# Designing a minibinder for an archaeal 2-phosphosulfolactate phosphatase

Our target is 2-phosphosulfolactate phosphatase from Archaea: MIRITDGRYIRHVYGIPVVADIFRATTNIVTMLMKGAKEVVPVDNVNAAYILQKQGYILFGENNLQPIEGFEHGNSPTETYGLNLEGAKIALKTTNGTQAIVSAGEGTLIGSFLNITSLARHLRNKEVHIFPANLRNGVSTEDNEFAYALTKKILEPGSNIDVNLQRARNGKGAVLLKQLHFERDIEFCLQLDVTEIIPVYKEGRIVKME

Our starting binder is this: SYILTVINKDLDVAVMSWPEDGKQFFNIIRYEKGEELGRATFEVEDKELKFIGQSSDFDIFKALKNSKITLEEVKD

Modelled complex:
């Protein structure tokens, strides 16, 4: 059975949890691992990030899509793709996506369009609980369209998800990224099946599922 | 809060849940060959499901024939 629950209100998990924050947190996590990162530690505050920085972690993140002073990088997966992160330990701070991952807890899988077919194959015939992260102030078009697209691909391999991509491309999240000059990230996040990597949240960090 | 379970081995369904205005809502979404056929919306009222509406071509009773539908209260 497949369940979809608003990632702002995670109280109970029924099956394999999947978190999606398509613009941009979960897409960027998948991208970091593609570029060779060893682990990504989600943090919920800037002070926790600075503690990890002293331990050799590279700081990525944003507050309301804006850079955080003192962080090496923002949350742009297009920018991340241009980096060599081989062996890197990353601390990631975002507004909503990292909180949803921690709240969904141990064994949470990271969902993006970049890994959607590999993820759907892994989840075939299993109990699945998908959490679109959403926004503090409302529902995220792209996160929910990902949840619907993943559901289709779990239920029927080879399902056409073009309508879901079109809706995500034209949703409020995409409009906001354009307004903030992150338009390149829209198309980057909507690429299909760029990797087979499935990130998993385990023991306080996100690593490749082997 | 409540969990909604739909059991039918011959049907592809997903259950969506969200809170709104102090109430809990559900969609039951029916699929066939990877396509959404339709969805039916319910709210929880007095510990029971109350049917709110459905997509225009979706008949909830026909689409979920022989399904076992269970609503359970779960303490936070």

Every structure and every effect on binding here is a computer prediction, not a measurement.

## 1. M16→Q

The starting design is our first template, the best binder so far, on which we make each swap. Its M16, in strand 2, rests against the target's I4 and Y148. Where M16→Q is made, predicted affinity falls steeply.

The mutant has no reliable placement on the target, so we have no new contacts to read. Glutamine is about as long as methionine but polar at the tip, and a buried amide needs hydrogen-bond partners. Perhaps it finds none in this template.

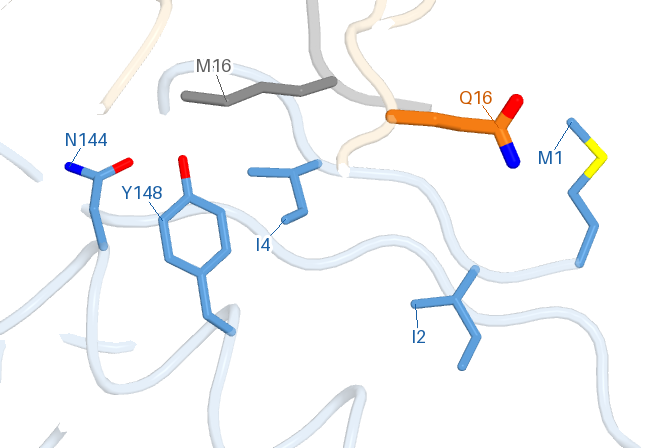
M16→Q beside the target's I4, N144 and Y148, with the old side chain gray, the new one orange and target residues blue. Only one of the repeated predictions is pictured each time, with dashes for its possible hydrogen bonds; the text counts only contacts that most of the models share.

## 2. Q24→I

Next we take the binder's Q24, in strand 3, which has no lasting contact with the target. With Q24→I, the modelled interface is likely as good as the template's.

Isoleucine makes no lasting contact either, although the binder's S17 picks up a hydrogen bond to the target's T5. This position probably lies too far from the target to matter much, and we keep the template.

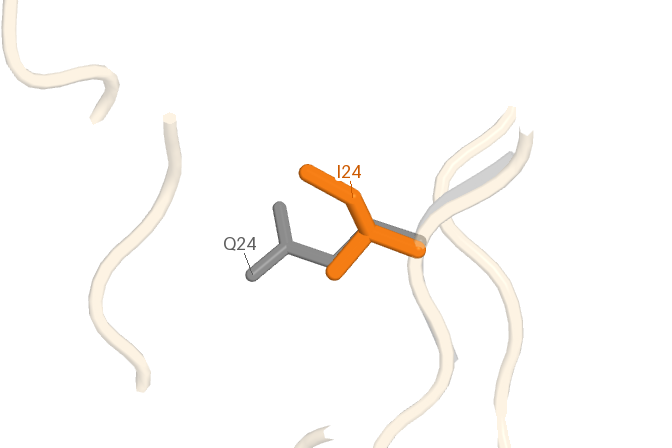
Q24→I, with no target residue near enough to be drawn.

## 3. I3→L, D12→N, A14→V and S17→D

In strand 1, the binder's I3 lies against the target's R3 and Y14. In strand 2, D12 touches the target's L155, A14 touches its I2, and S17 pairs backbone to backbone with its I4 and D6. Once I3→L, D12→N, A14→V and S17→D are made, the binder is predicted to grip more tightly than the template does.

L3 and N12 keep the old partners. V14 now reaches the target's I4 as well as I2. D17 keeps the backbone pairing, and it also leans on the target's T5 and hydrogen-bonds to it. The backbone of the binder's L4 gains a hydrogen bond to the target's R3.

A fuller hydrophobic fit and added polar bonds could both help, but we cannot credit any one swap. All four go forward in our new template.

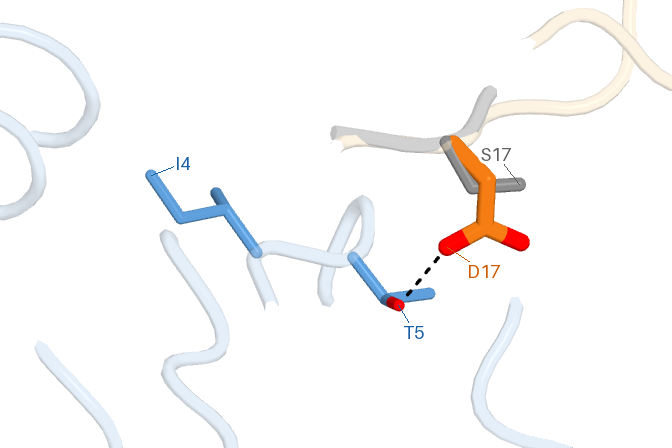
S17→D beside the target's I4 and T5.

## 4. L4→R

Now consider the binder's L4, in strand 1, with that backbone hydrogen bond to the target's R3. Where L4→R is made, computed affinity drops sharply.

No convincing complex emerges. Arginine has the same backbone groups, so the old contact does not explain this. Leucine may help hold strand 1 in shape, a job that a long, charged side chain could do poorly. We keep L4.

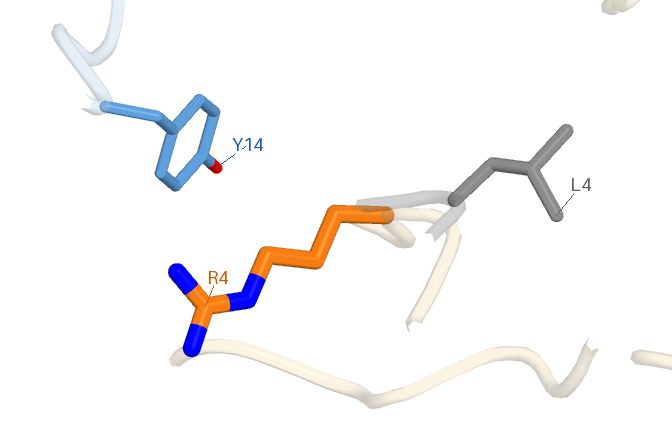
L4→R near the target's Y14.

## 5. M16→V

Back to the binder's M16, still lying against the target's I4 and Y148. With M16→V, the predicted interface is probably on a par with the template's.

Valine keeps I4 but falls short of Y148. Methionine's touch on that ring may be worth little, or valine's natural preference for strands may offset the loss. The template stays as it is.

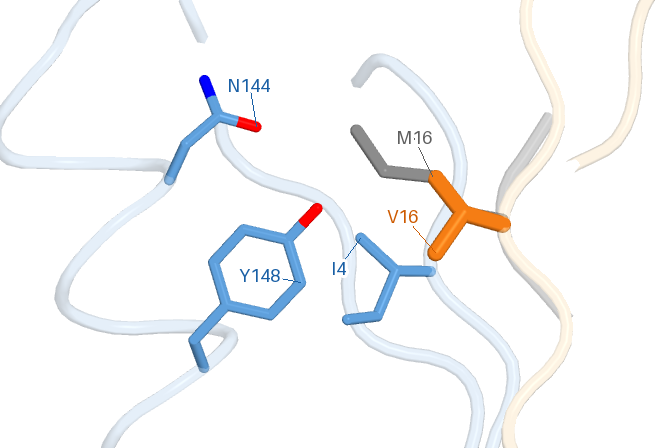
M16→V with the target's I4, N144 and Y148.

## 6. V74→H

In strand 6, the binder's V74 sits against H12 in a target loop. Once V74→H is made, the binder is expected to hold on about as tightly as the template does.

Histidine keeps H12 and also reaches the target's Y14, forming a hydrogen bond with it. Why no gain? Such a bond may simply replace one to water. We stay with valine.

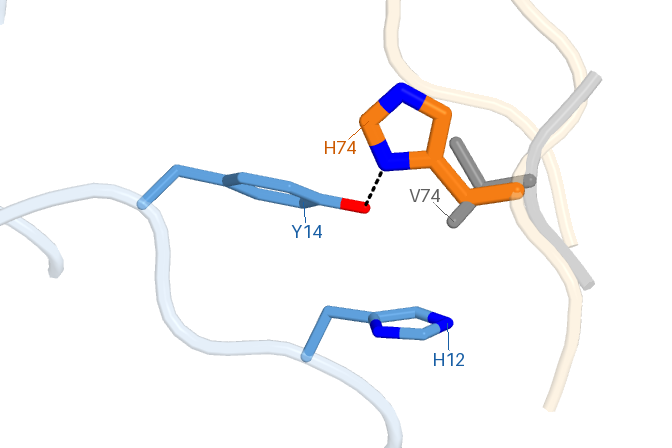
V74→H next to the target's H12 and Y14.

## 7. N12→I

The binder's N12, in strand 2, touches L155 on a target helix. Where N12→I is made, predicted affinity plunges.

You might expect isoleucine to suit a leucine neighbor, yet it makes no stable contact with the target. Aspartate and asparagine both managed to, so a short polar side chain may support the local backbone shape in a way that branched isoleucine cannot. N12 stays.

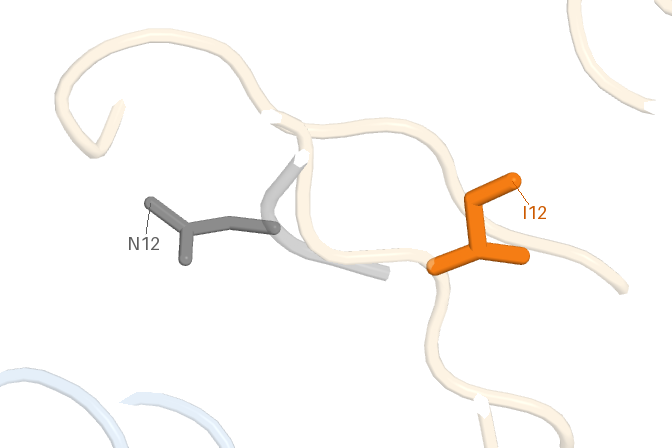
N12→I, with the old binder laid onto the new pose and no target residue close enough to show.

## 8. S1→A, L4→G, Y31→D and E35→Q

The binder's S1 grazes the target's H12, and L4 bonds through its backbone to the target's R3. Y31, in strand 3, covers the target's T151 and L155, while E35, in strand 4, forms a salt bridge with its K152. With S1→A, L4→G, Y31→D and E35→Q, the modelled interface is likely far poorer than the template's.

The mutant cannot be placed with confidence. Aspartate puts a charge where a ring covered hydrophobic surface, glycine may loosen strand 1, and glutamine cannot form a salt bridge. Any of these could contribute, and we keep none of the swaps.

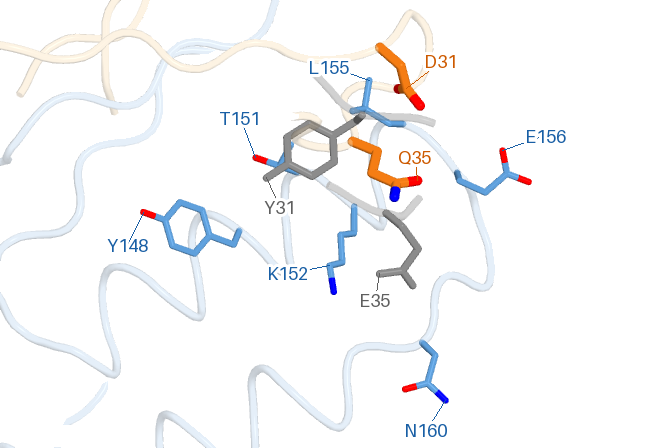
Y31→D and E35→Q, laid onto the template's pose, near the target's Y148, T151, K152 and L155.

## 9. T5→S, D17→N, G34→D and E35→A

The binder's T5 hydrogen-bonds to the target's R3, and D17 engages the target's I4, T5 and D6. G34, in a loop, brushes the target's K152, E156 and S159, and E35 pairs with that lysine. Once T5→S, D17→N, G34→D and E35→A are made, the binder is predicted to grip far more loosely than the template does.

We get no trustworthy docking. Replacing glycine could strain the loop and bring a negative charge near the target's E156, and alanine gives up the salt bridge. We cannot separate these effects from those of the milder swaps, and the template stands.

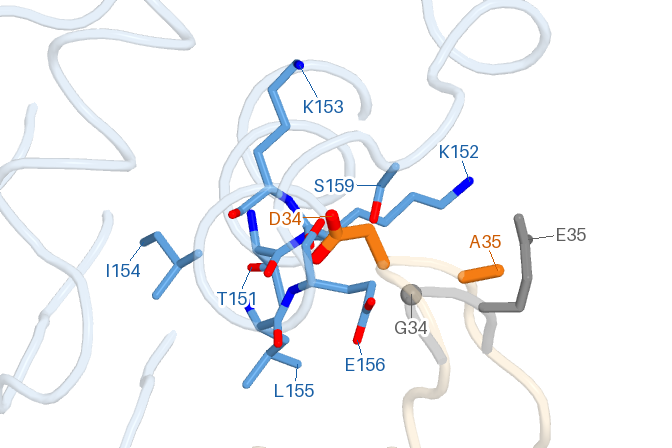
G34→D and E35→A, laid onto the template's pose, beside the target's K152, L155, E156 and S159.

## 10. L4→F, D17→S, R39→Q and D76→Q

The binder's L4 and D17 both bond to the target's first strand. R39, in strand 4, only skims the target's Y148, and the terminal D76 touches the target's R11 and hydrogen-bonds to its H12. Where L4→F, D17→S, R39→Q and D76→Q are made, expected affinity falls a long way.

The complex is too uncertain to read. Serine at 17 paired with the target in the starting design, so it seems an unlikely sole cause. Losing L4 is a suspect, given the arginine mutant, but that remains a guess. Nothing goes forward.

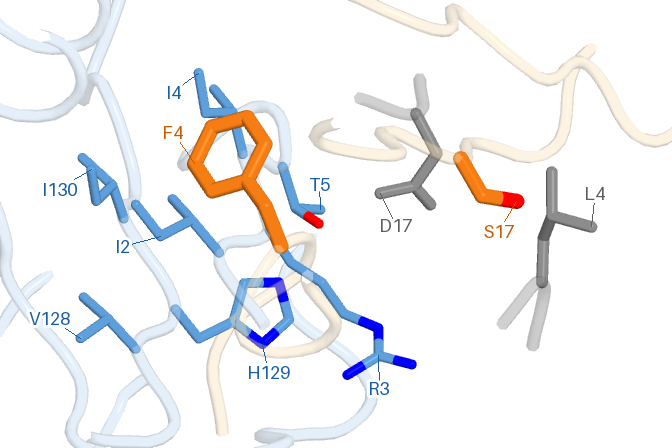
D17→S and L4→F, laid onto the template's pose, near the target's I2, R3, I4 and T5.

## 11. V14→H, K33→H, E35→A and V74→I

The binder's V14 nestles against the target's I2 and I4, and K33, in a loop, grazes its E156. E35 pairs with the target's K152, and V74 touches its H12. With V14→H, K33→H, E35→A and V74→I, the computed interface is likely much weaker than the template's.

There is no dependable binding arrangement. A polar ring wedged against two isoleucines is a plausible problem, though no mutant tests it alone. We leave the template unchanged.

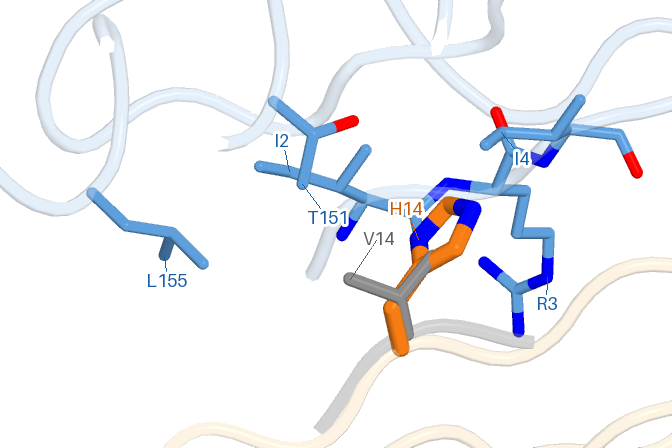
V14→H, laid onto the template's pose, among the target's I2, I4, T151 and L155.

## 12. M16→Q

We return to the binder's M16, against the target's I4 and Y148, now in a template that carries the swaps from mutant 3. Once M16→Q is made, the binder is predicted to hold the target more tightly than the template does.

Glutamine keeps both contacts and adds hydrogen bonds to the target's N144 and Y148. The binder's Y31 now also touches the target's K152, and R39 settles against Y148. The salt bridge from the binder's E35 to K152 disappears, so it seems dispensable here.

Remember that this very swap fared badly in mutant 1. The earlier changes, perhaps the neighboring V14 and D17, may seat strand 2 so that the amide can find its partners. Q16 joins the template.

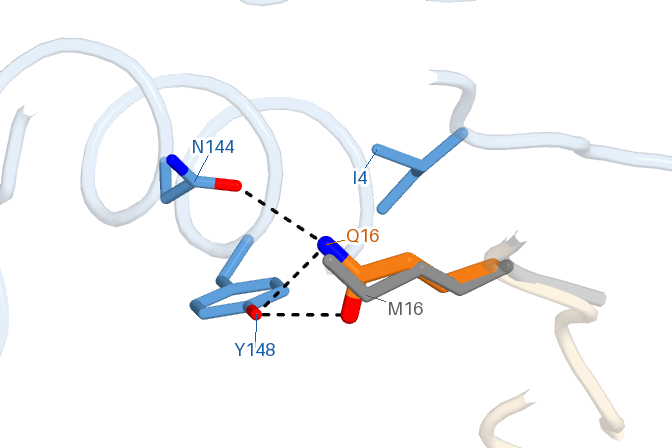
M16→Q with the target's I4, N144 and Y148.

## 13. R39→L

The binder's R39 now lies along the target's Y148 and hydrogen-bonds to it. Where R39→L is made, predicted affinity declines.

Leucine has no persistent contact with the target. It is shorter and has no polar tip, so arginine probably earns its place through both reach and hydrogen bonding. We keep R39.

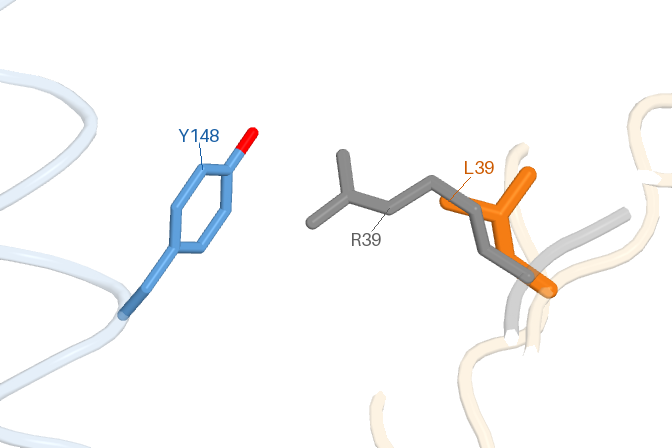
R39→L near the target's Y148.

## 14. L3→I, V14→T, I29→F and V74→W

The binder's L3 touches the target's R3 and Y14, and V14 touches its I2 and I4. I29, in strand 3, just reaches the target's Y148, and V74 meets its H12. With L3→I, V14→T, I29→F and V74→W, the modelled interface is likely weaker than the template's.

Phenylalanine does lie against Y148, and tryptophan keeps H12. But the binder's I3 loses the target's R3, and T14 loses its I4. The hydrogen bonds from the binder's R39 to Y148 and from its K75 backbone to H12 also vanish. These losses seem to outweigh the new ring contact, so the template stays.

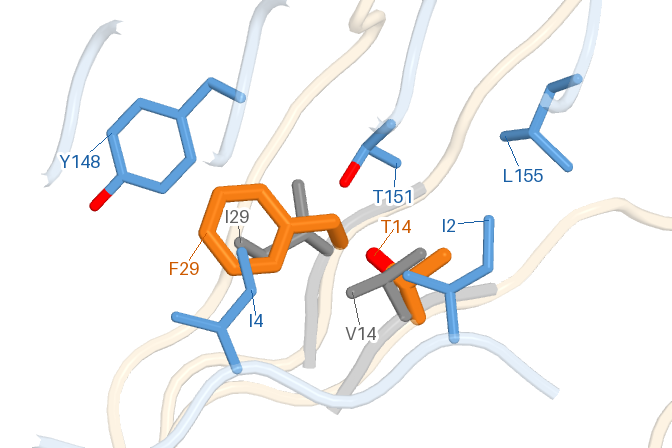
V14→T and I29→F near the target's I2, I4 and Y148.

## 15. S1→D, V14→F, Y31→F and G34→Y

The binder's S1 brushes the target's H12, and V14 sits against its I2 and I4. Y31 covers the target's T151, K152 and L155, and G34 skims its K152, E156 and S159. Once S1→D, V14→F, Y31→F and G34→Y are made, the binder is expected to grip much more loosely than the template does.

Yet there is plenty of new contact. D1 touches H12 and forms a salt bridge with the target's R11, and F14 extends to the target's Y148 and T151. Y34 meets the target's S159 and N160, and the backbones of Y34 and K33 bond to the target's K152 and E156, respectively.

Meanwhile F31 loses T151, and the binder's R39 no longer lies against Y148. Its K75 loses the bond to H12, and its D76 stops resting on R11. The added bulk may push the binder out of its earlier fit, though the contacts hardly explain so large a drop. We keep none of these swaps.

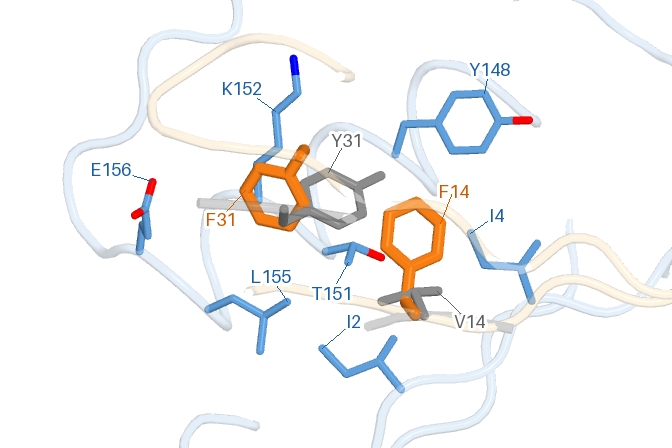
V14→F and Y31→F among the target's I2, I4, Y148, T151, K152 and L155.

## 16. L3→W

The binder's L3 lies against the target's R3 and Y14. Where L3→W is made, computed affinity goes down.

Tryptophan keeps both partners and reaches the target's H129, but the binder's V15 loses touch with the target's M1. The large ring may nudge the paired strands out of their best alignment. Leucine stays.

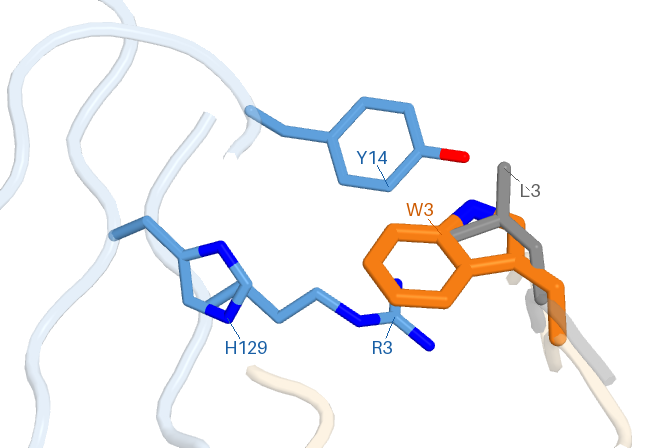
L3→W with the target's R3, Y14 and H129.

## 17. N12→F, P19→L, Y31→R and K75→D

The binder's N12 touches the target's L155, and P19, in strand 2, touches its Y9. Y31 covers the target's T151, K152 and L155, and the K75 backbone bonds to its H12. With N12→F, P19→L, Y31→R and K75→D, the predicted interface is likely far worse than the template's.

F12 keeps L155 and adds the target's I2, and L19 keeps Y9. But R31 gives up the tyrosine's contacts and puts a positive charge beside the target's K152. D75 only brushes H12, and the binder's R39 no longer rests on Y148. Charge repulsion and the loss of N12 are both plausible causes, and the template stands.

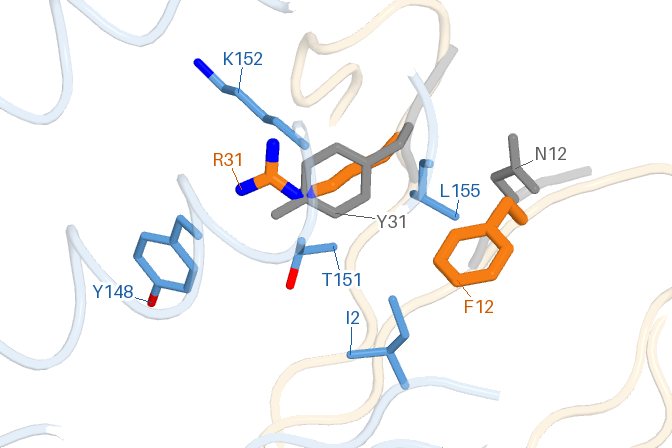
Y31→R and N12→F near the target's I2, T151, K152 and L155.

## What this target wants

Our best design is mutant 12, which carries I3→L, D12→N, A14→V, M16→Q and S17→D. It is predicted to bind far better than the starting design, and its interface is modelled with confidence.

Here is its sequence: SYLLTVINKDLNVVVQDWPEDGKQFFNIIRYEKGEELGRATFEVEDKELKFIGQSSDFDIFKALKNSKITLEEVKD

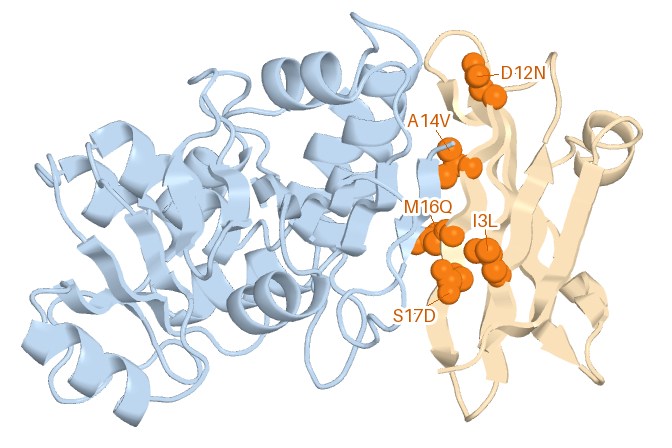
The final complex, with the target pale blue, the binder pale orange and the side chains that differ from the start as orange spheres.

The predictions favor a binder that pairs strand 2 with the target's first strand, through backbone bonds from V15 and D17 to the target's I4 and D6. Along strand 2, they favor a short polar residue at 12, a compact hydrophobic one at 14 against the target's I2 and I4, and aspartate at 17 beside its T5. The choices at 14 and 17 were only tested alongside other swaps. Glutamine at 16 bonds to the target's N144 and Y148, but it helps only with suitable surroundings.

Against the target's helices, the predictions favor a long hydrogen-bond donor at 39 for Y148 and, less certainly, tyrosine at 31 over T151, K152 and L155. In strand 1, they favor leucines at 3 and 4, with the binder's T5 bonding to the target's R3. The binder's P19 meets the target's Y9, and its tail, V74 to D76, holds the target's R11 and H12.

They argue against arginine at 4, isoleucine at 12, tryptophan at 3 and leucine at 39, and more tentatively against a charge at 31 or a ring at 14. Above all, they favor preserving the fit of the paired strands over adding bulk to reach new contacts.